# Designing a minibinder for a NIPSNAP domain

An exposed β-strand poses a double chemical problem. Its backbone needs hydrogen-bond partners in the right register, while the side chains on either face need neighbors of suitable size and polarity. Here that strand belongs to a NIPSNAP domain-containing protein from Chloroflexota, and a 66-residue minibinder lays its own fourth strand alongside it. All structures and outcomes are computed rather than measured, with effects judged by comparing predicted interfaces.

Target sequence: MPPPTGDLLAGQSADIYFPAPFNDNSISGDHGPFFELRTYTYATGQTPEVIDTWGAAIEKRKKLSPFIGAWYTELGGLNKWAHMWGYSSLEDRERVRKEAVAAGIWPPKGAPAPRTQESKLSNPFPFSPLR

Starting binder: SSRSEVDVAVIIDSDDEDDDDEIVVVRAPSGRRVPADLDEEEVASALSRVPKGKRILIILHLTFRN

A model of the two together, with the target as the first chain:
Amino acid sequence: MPPPTGDLLAGQSADIYFPAPFNDNSISGDHGPFFELRTYTYATGQTPEVIDTWGAAIEKRKKLSPFIGAWYTELGGLNKWAHMWGYSSLEDRERVRKEAVAAGIWPPKGAPAPRTQESKLSNPFPFSPLR
Amino acid sequence: SSRSEVDVAVIIDSDDEDDDDEIVVVRAPSGRRVPADLDEEEVASALSRVPKGKRILIILHLTFRN
């Protein structure tokens, strides 16, 4: 079916995020089928503290659900932080997130509060090695 | 007219050892394929700046007009 007449690309921009030092080197395999991407903005200069506080907490947290990665912007639109997690279901996501908070594993202690945050849930494209 | 917004997440491996680990996470309107229009020079420059074996994330923010 062709798109409606108004389904024209009207705008495009890109943010390029660099990997946090604690990211794993391999993320292929069965980690889904649901993936959550969370994106944050921070005040200028807060990203190093975000990296440090996350690094201190990530090893315990990633035992609860697949950690795909965390990334920060380096050039242009600075002060952005993104991280991605895999879940087997939406119910699994709720359970894992509540468990992490109740156990005192998450959020990372001392992490700066973001100015903004967004959460998006999606499945990968069929050609993605991440599933 | 109305607008729709789509985010396309692309994860690209900085390792140049013939790695096929480009991963795309899409939030898109049902039934629509999202174009991937990446600046190859900008991507290559970013990849050259990361440690071997690490991955960059690119988020494309697309706006469509009905």

Each round makes replacements in the parent, the best design so far, and is compared with it. Replaced residues are always the binder's.

## The binder's sheet and helix

What happens with Ile11 to Leu in the first strand and Ala36 to Val in the third? The pair comes out ahead in the prediction and becomes the parent. Ile11 lies against the target's Ile27, Trp71 and Met84, whereas Leu keeps only Trp71. Position 36 has no steady contact either way, so the contacts do not explain the gain.

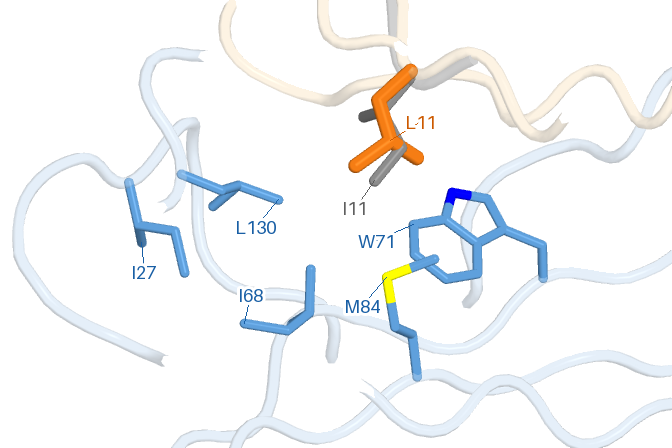
Ile11 to Leu near the target's Ile27, Trp71 and Met84, with the old side chain gray, the new one orange and target residues blue. Only one of the repeated predictions is pictured each time, with dashes for its possible hydrogen bonds; the discussion ignores those that don't recur across predictions.

How do Asp7 to Glu and Ile59 to Leu fare? Predicted affinity is about unchanged. The longer acid in the first strand keeps its salt bridge to the target's Lys120. In the fourth strand, Leu59 meets the target's Tyr17 and Leu37 just as Ile does, so both replacements preserve the local chemistry.

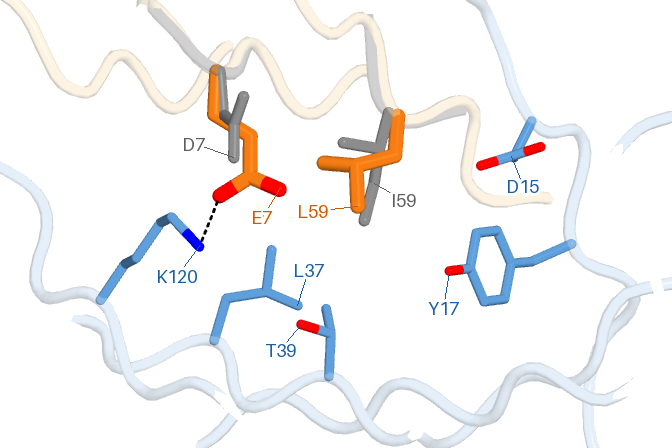
Ile59 to Leu and Asp7 to Glu, with the target's Tyr17, Leu37 and Lys120.

What follows from Glu42 to Asp, Val50 to Ile and Ile56 to Ala? The set is computed to be unfavorable. In the helix, the shorter Asp42 no longer reaches the target's Ile16. Ile50 keeps the target's Phe18 and Pro19, while Ala56 loses a light touch on Ile16. Uncovering that hydrophobic side chain may be the cost.

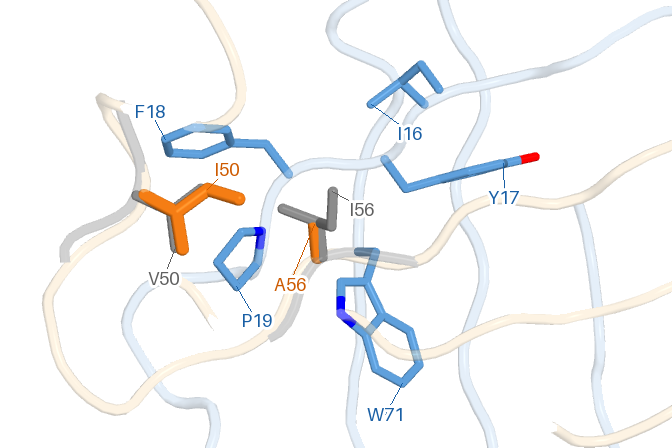
Val50 to Ile and Ile56 to Ala beside the target's Ile16, Phe18 and Pro19.

## Along the paired strand

What do His61 to Glu, Phe64 to Leu and Asn66 to Glu do? The design stays roughly level in the prediction. Glu61 keeps its backbone pairing but loses the hydrogen bond to the target's Asp15. Leu64 only grazes the target's Leu8 and Leu9, and Glu66 makes no steady contact. New contacts from the binder's Thr63 and Arg65 may compensate.

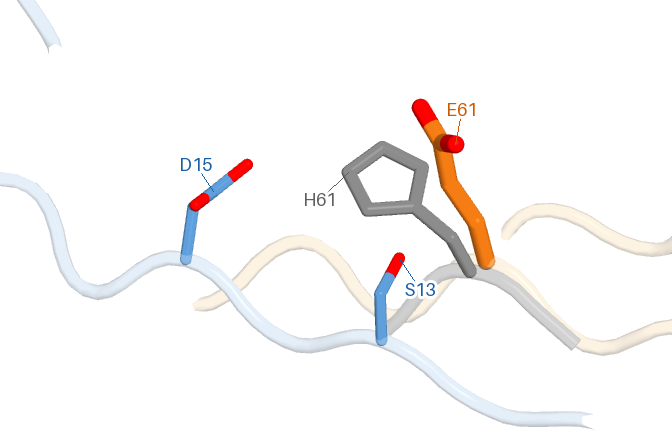
His61 to Glu opposite the target's Ser13 and Asp15.

What about Glu42 to Thr with Leu57 to Ala? Predicted affinity decreases sharply. Thr42 loses the target's Ile16, and Ala57 retains its backbone bond to the target's Tyr17 but stops packing against the ring. The binder shifts, and its helix leaves the target's Phe18, suggesting that backbone pairing alone cannot hold the pose.

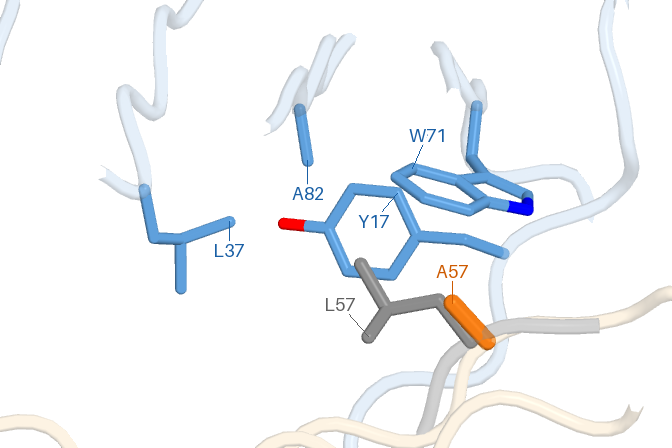
Leu57 to Ala near the target's Tyr17 and Trp71.

Where do Ser30 to Asn and Ile56 to Leu lead? Predicted affinity increases, and this design becomes the parent. Ile56 only brushes the target, while Leu settles against its Ile16 and Phe18. Branching farther from the backbone probably suits this hydrophobic patch, though Asn30, a loop residue now grazing the target's Leu8, may contribute.

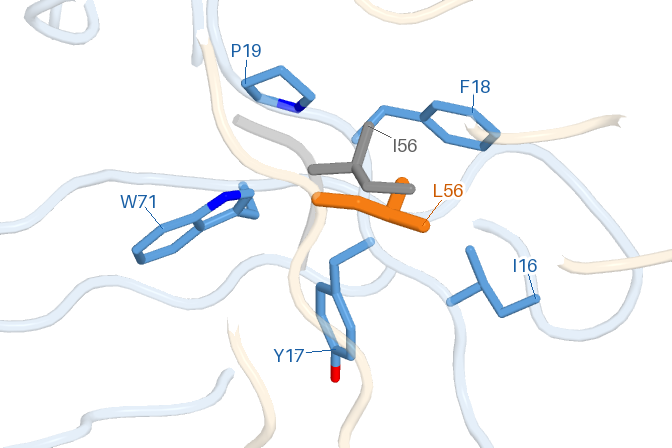
Ile56 to Leu beside the target's Ile16 and Phe18.

How does Leu11 to Phe combine with Leu57 to Ala? The computed result is about neutral. Ala57 again gives up packing on the target's Tyr17, but Phe11 extends beyond the target's Trp71 to Met84 and Phe127. The larger ring may make up for the smaller residue on the same hydrophobic surface.

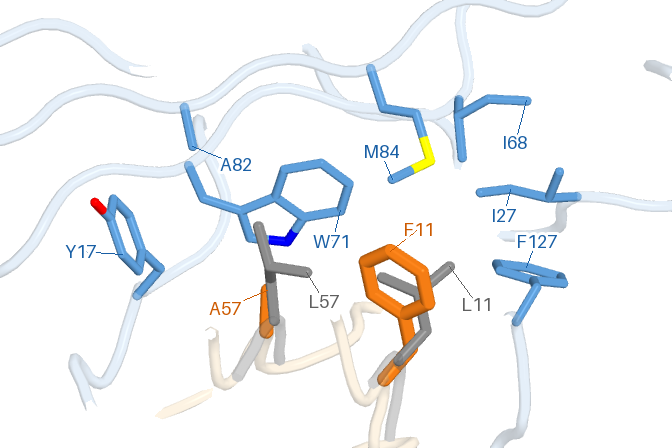
Leu11 to Phe and Leu57 to Ala among the target's Tyr17, Trp71, Met84 and Phe127.

What is the effect of Arg49 to Lys and Phe64 to His? The pair comes out behind in the prediction. In the helix, Lys49 stays on the target's Phe18 but loses the salt bridge to Glu74. The more polar His64 keeps the target's Leu9 and loses Leu8. Either loss could be responsible.

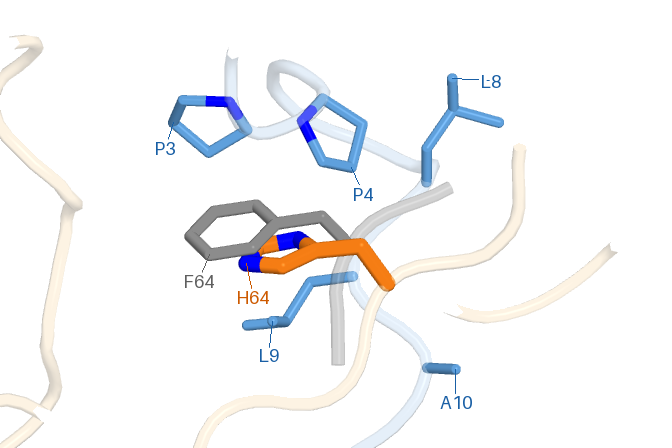
Phe64 to His near the target's Leu8 and Leu9.

## Both faces of the sheet

What happens with Ala9 to Ile and Ser14 to Asp? Predicted affinity decreases. In the first strand, Ile9 turns a faint touch on the target's Leu37 into packing, while loop position 14 remains without steady contact. These contacts leave the decline unexplained.

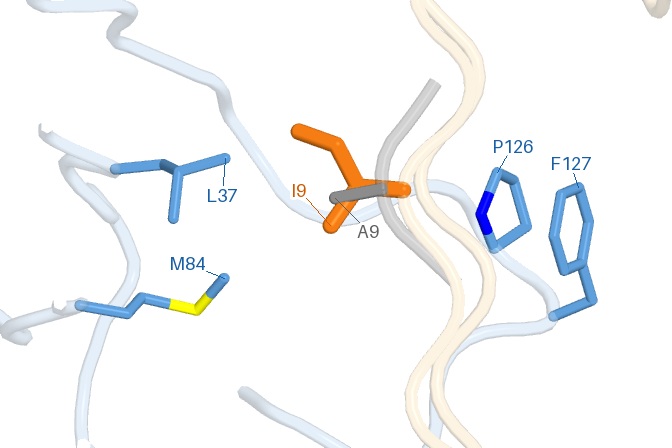
Ala9 to Ile near the target's Leu37 and Met84.

How do Arg27 to Asn and Ile59 to Ala compare with the parent? They are computed to be unfavorable. Asn27, in the second strand, gains only glancing contact with the target's Lys120 and Ser122. Ala59 loses the target's Leu37, and the binder's His61 loses its bond to the target's Asp15. A methyl group is probably too small to fill position 59.

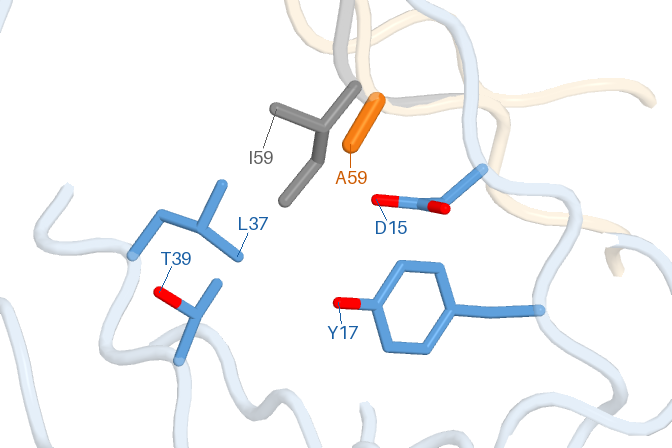
Ile59 to Ala opposite the target's Asp15, Tyr17 and Leu37.

What comes of Ala46 to Met and His61 to Asn? The variant falls behind in the prediction. Met46 spreads from the target's Phe18 to Ile16, Glu74 and Leu75, while Asn61 loses packing on the target's Ser13 and the bond to Asp15. That bond also disappears in two neutral rounds, so crowding by Met is another possible cause.

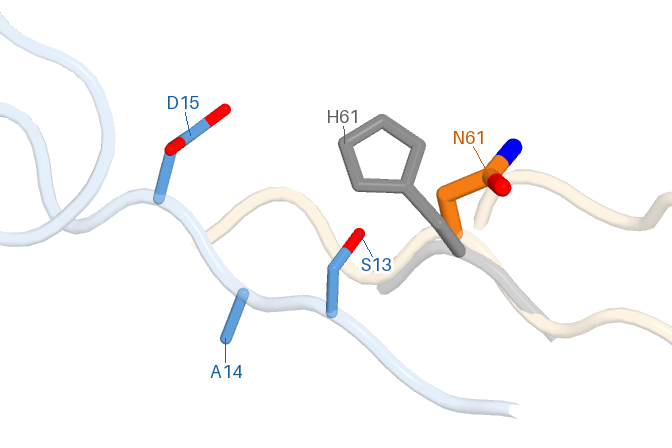
His61 to Asn opposite the target's Ser13 and Asp15.

What about Arg32 to Ile, Leu57 to Met and Phe64 to Lys? The trio is computed to be strongly unfavorable. Met57 keeps the target's Tyr17 and Trp71 and adds Leu37. However, Ile32 loses a light contact with the target's Leu8, and charged Lys64 barely meets Leu8 and Leu9. Poorer cover for these leucines may outweigh anything Met adds.

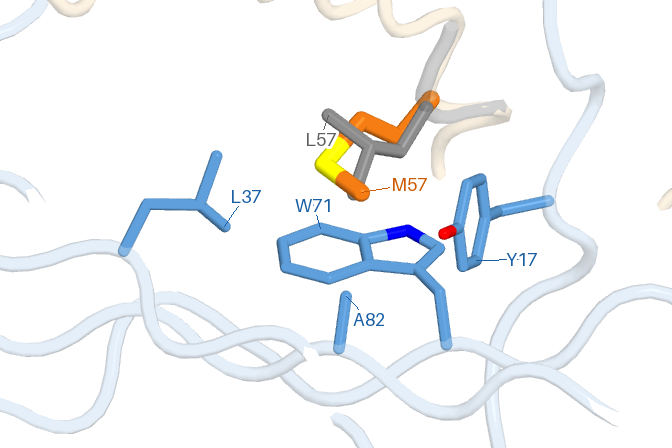
Leu57 to Met among the target's Tyr17, Leu37 and Trp71.

What if Leu11 to Ile and Val36 to Ala restore the starting residues? Predicted affinity decreases, in agreement with the first round. Ile11 regains the target's Ile27 and Met84, Ala36 loses faint contact with the target's Leu9 and Gln12, and the pose shifts. How the binder sits may matter more than how many neighbors position 11 has.

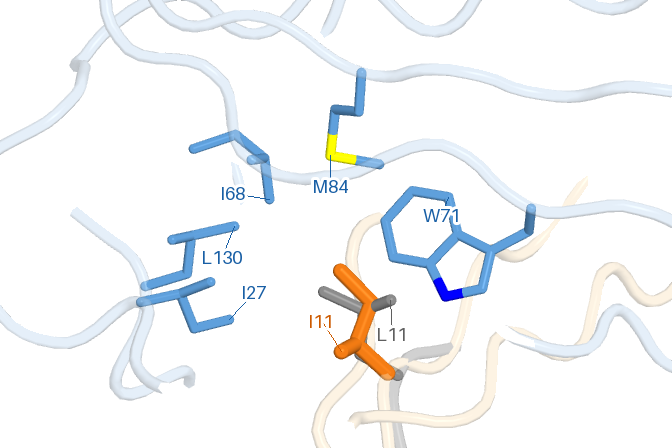
Leu11 to Ile near the target's Ile27, Trp71 and Met84.

## Around the target's aromatic residues

How do Leu57 to Ala and Ile58 to Asn fare? The design comes out far behind in the prediction. The model cannot place it with confidence, so its contacts are unknown. Since Ala57 is tolerated alongside Phe11, the trouble may lie in combining it with Asn58, a polar residue that forms strands poorly.

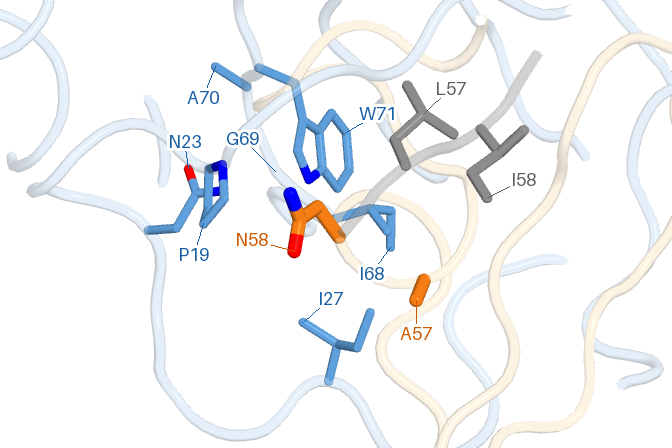
Leu57 to Ala and Ile58 to Asn, laid onto the parent's pose near the target's Pro19 and Trp71.

What do Leu57 to Glu and Phe64 to His do? Predicted affinity decreases steeply. Glu57 keeps its backbone bond but loses packing on the target's Tyr17, and His64 again leaves the target's Leu8. A carboxylate beside the target's Trp71 probably sheds water without finding a compensating charge.

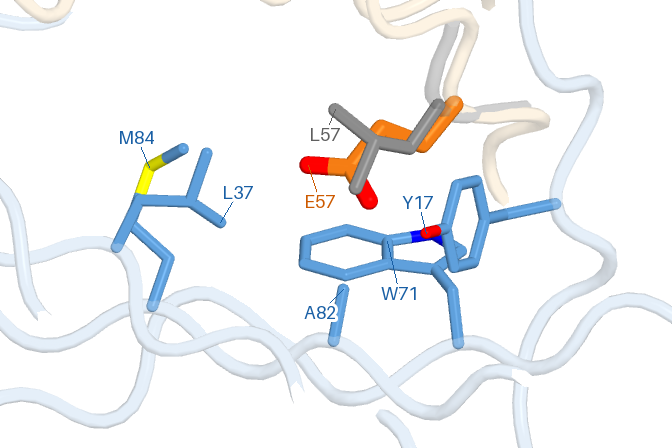
Leu57 to Glu near the target's Tyr17, Trp71 and Met84.

What follows from Ala9 to Val, Leu56 to Phe and Leu60 to Met? Together they are computed to be very unfavorable. Val9 gains packing on the target's Leu37, and Met60 remains as peripheral as Leu. Phe56 keeps the target's Ile16 but loses Phe18, suggesting that a rigid ring fits poorly here. Both variants that enlarge Ala9 also lose ground.

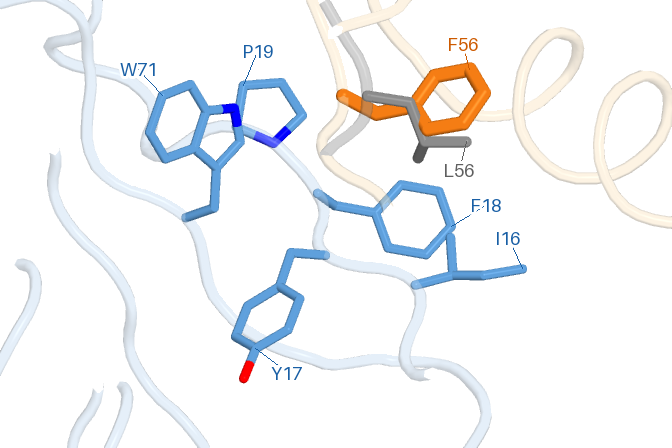
Leu56 to Phe beside the target's Ile16 and Phe18.

What happens with Val10 to Gln, Ala28 to Ile and Pro51 to Trp? The prediction puts this variant far behind. Gln10, like Val, has no steady contact, Ile28 reaches the target's Lys120, and Trp51 lies against its Phe18 and Pro19. The pose shifts, however, and the helix loses contacts with the target's Ile16 and Phe18. The added bulk may displace the binder.

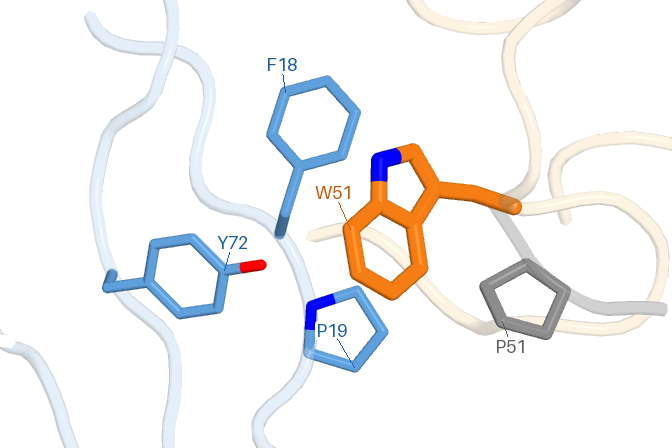
Pro51 to Trp near the target's Phe18 and Pro19.

## The rim and the paired strand

Where do Arg3 to Leu, Asp21 to Asn and Asp37 to Lys lead? They are computed to be favorable and give a new parent. Leu3 still grazes the target's Ala10, Asn21 has no steady contact, and position 37 keeps its backbone bond to the target's Gln12. The binder's Leu11 gains the target's Phe127, but the replaced residues' own contacts do not explain the improvement.

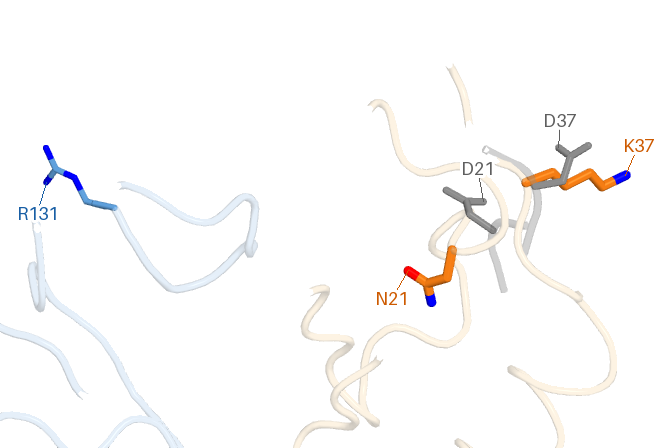
Asp37 to Lys and Asp21 to Asn, shown with the target's Arg131.

What is the effect of Ser4 to Thr and Ile59 to Leu? Predicted affinity holds about steady, and the parent stays. Position 4 has no steady contact in either form. Leu59 keeps the target's Leu37, though this time it loses packing on Tyr17. Either isomer seems adequate.

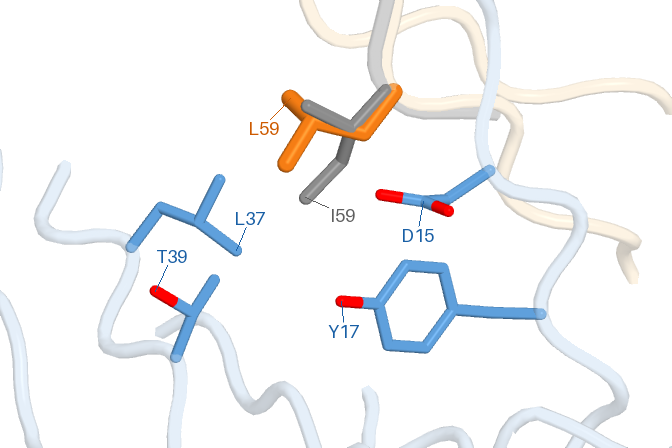
Ile59 to Leu opposite the target's Tyr17 and Leu37.

## What the target asks of a binder

The best design comes from round 18 and carries Leu3, Leu11, Asn21, Asn30, Val36, Lys37 and Leu56. It comes out far ahead of the start in the prediction, with a confidently modelled interface.

Its sequence: SSLSEVDVAVLIDSDDEDDDNEIVVVRAPNGRRVPVKLDEEEVASALSRVPKGKRLLIILHLTFRN

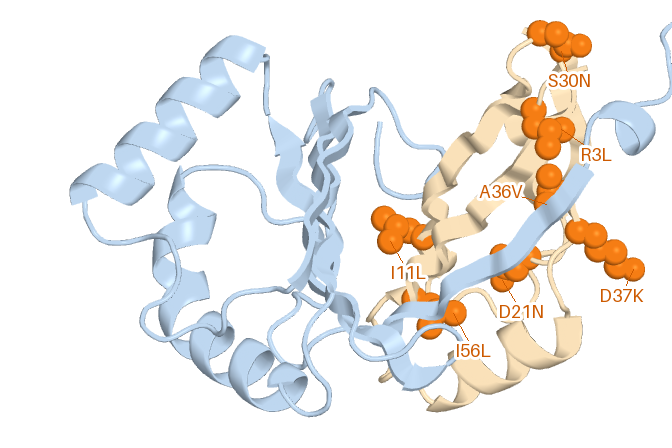
The final complex, with the target pale blue, the binder pale orange and side chains that differ from the start as orange spheres.

The predictions favor a continuous strand whose positions 57, 59, 61, 63 and 65 pair with the target's backbone from Tyr17 back to Leu8. On one face, they favor Leu57 and Leu11 against the target's Trp71, with Ile or Leu at 59 reaching its Leu37. On the other, they favor Leu56 over the target's Ile16 and Phe18, supported by the binder's Glu42, Ala46, Arg49 and Val50. Position 64 seems to need a hydrophobic side chain for the target's Leu8 and Leu9.

Because replacements come in groups, individual preferences remain inferences. The predictions argue against charged or polar residues at 57, 58 and 64, shorter side chains at 42, 56 and 59, and Ala57 without compensating bulk nearby. They also discourage extra bulk at 9, 46, 51 and 56, even where it adds contacts.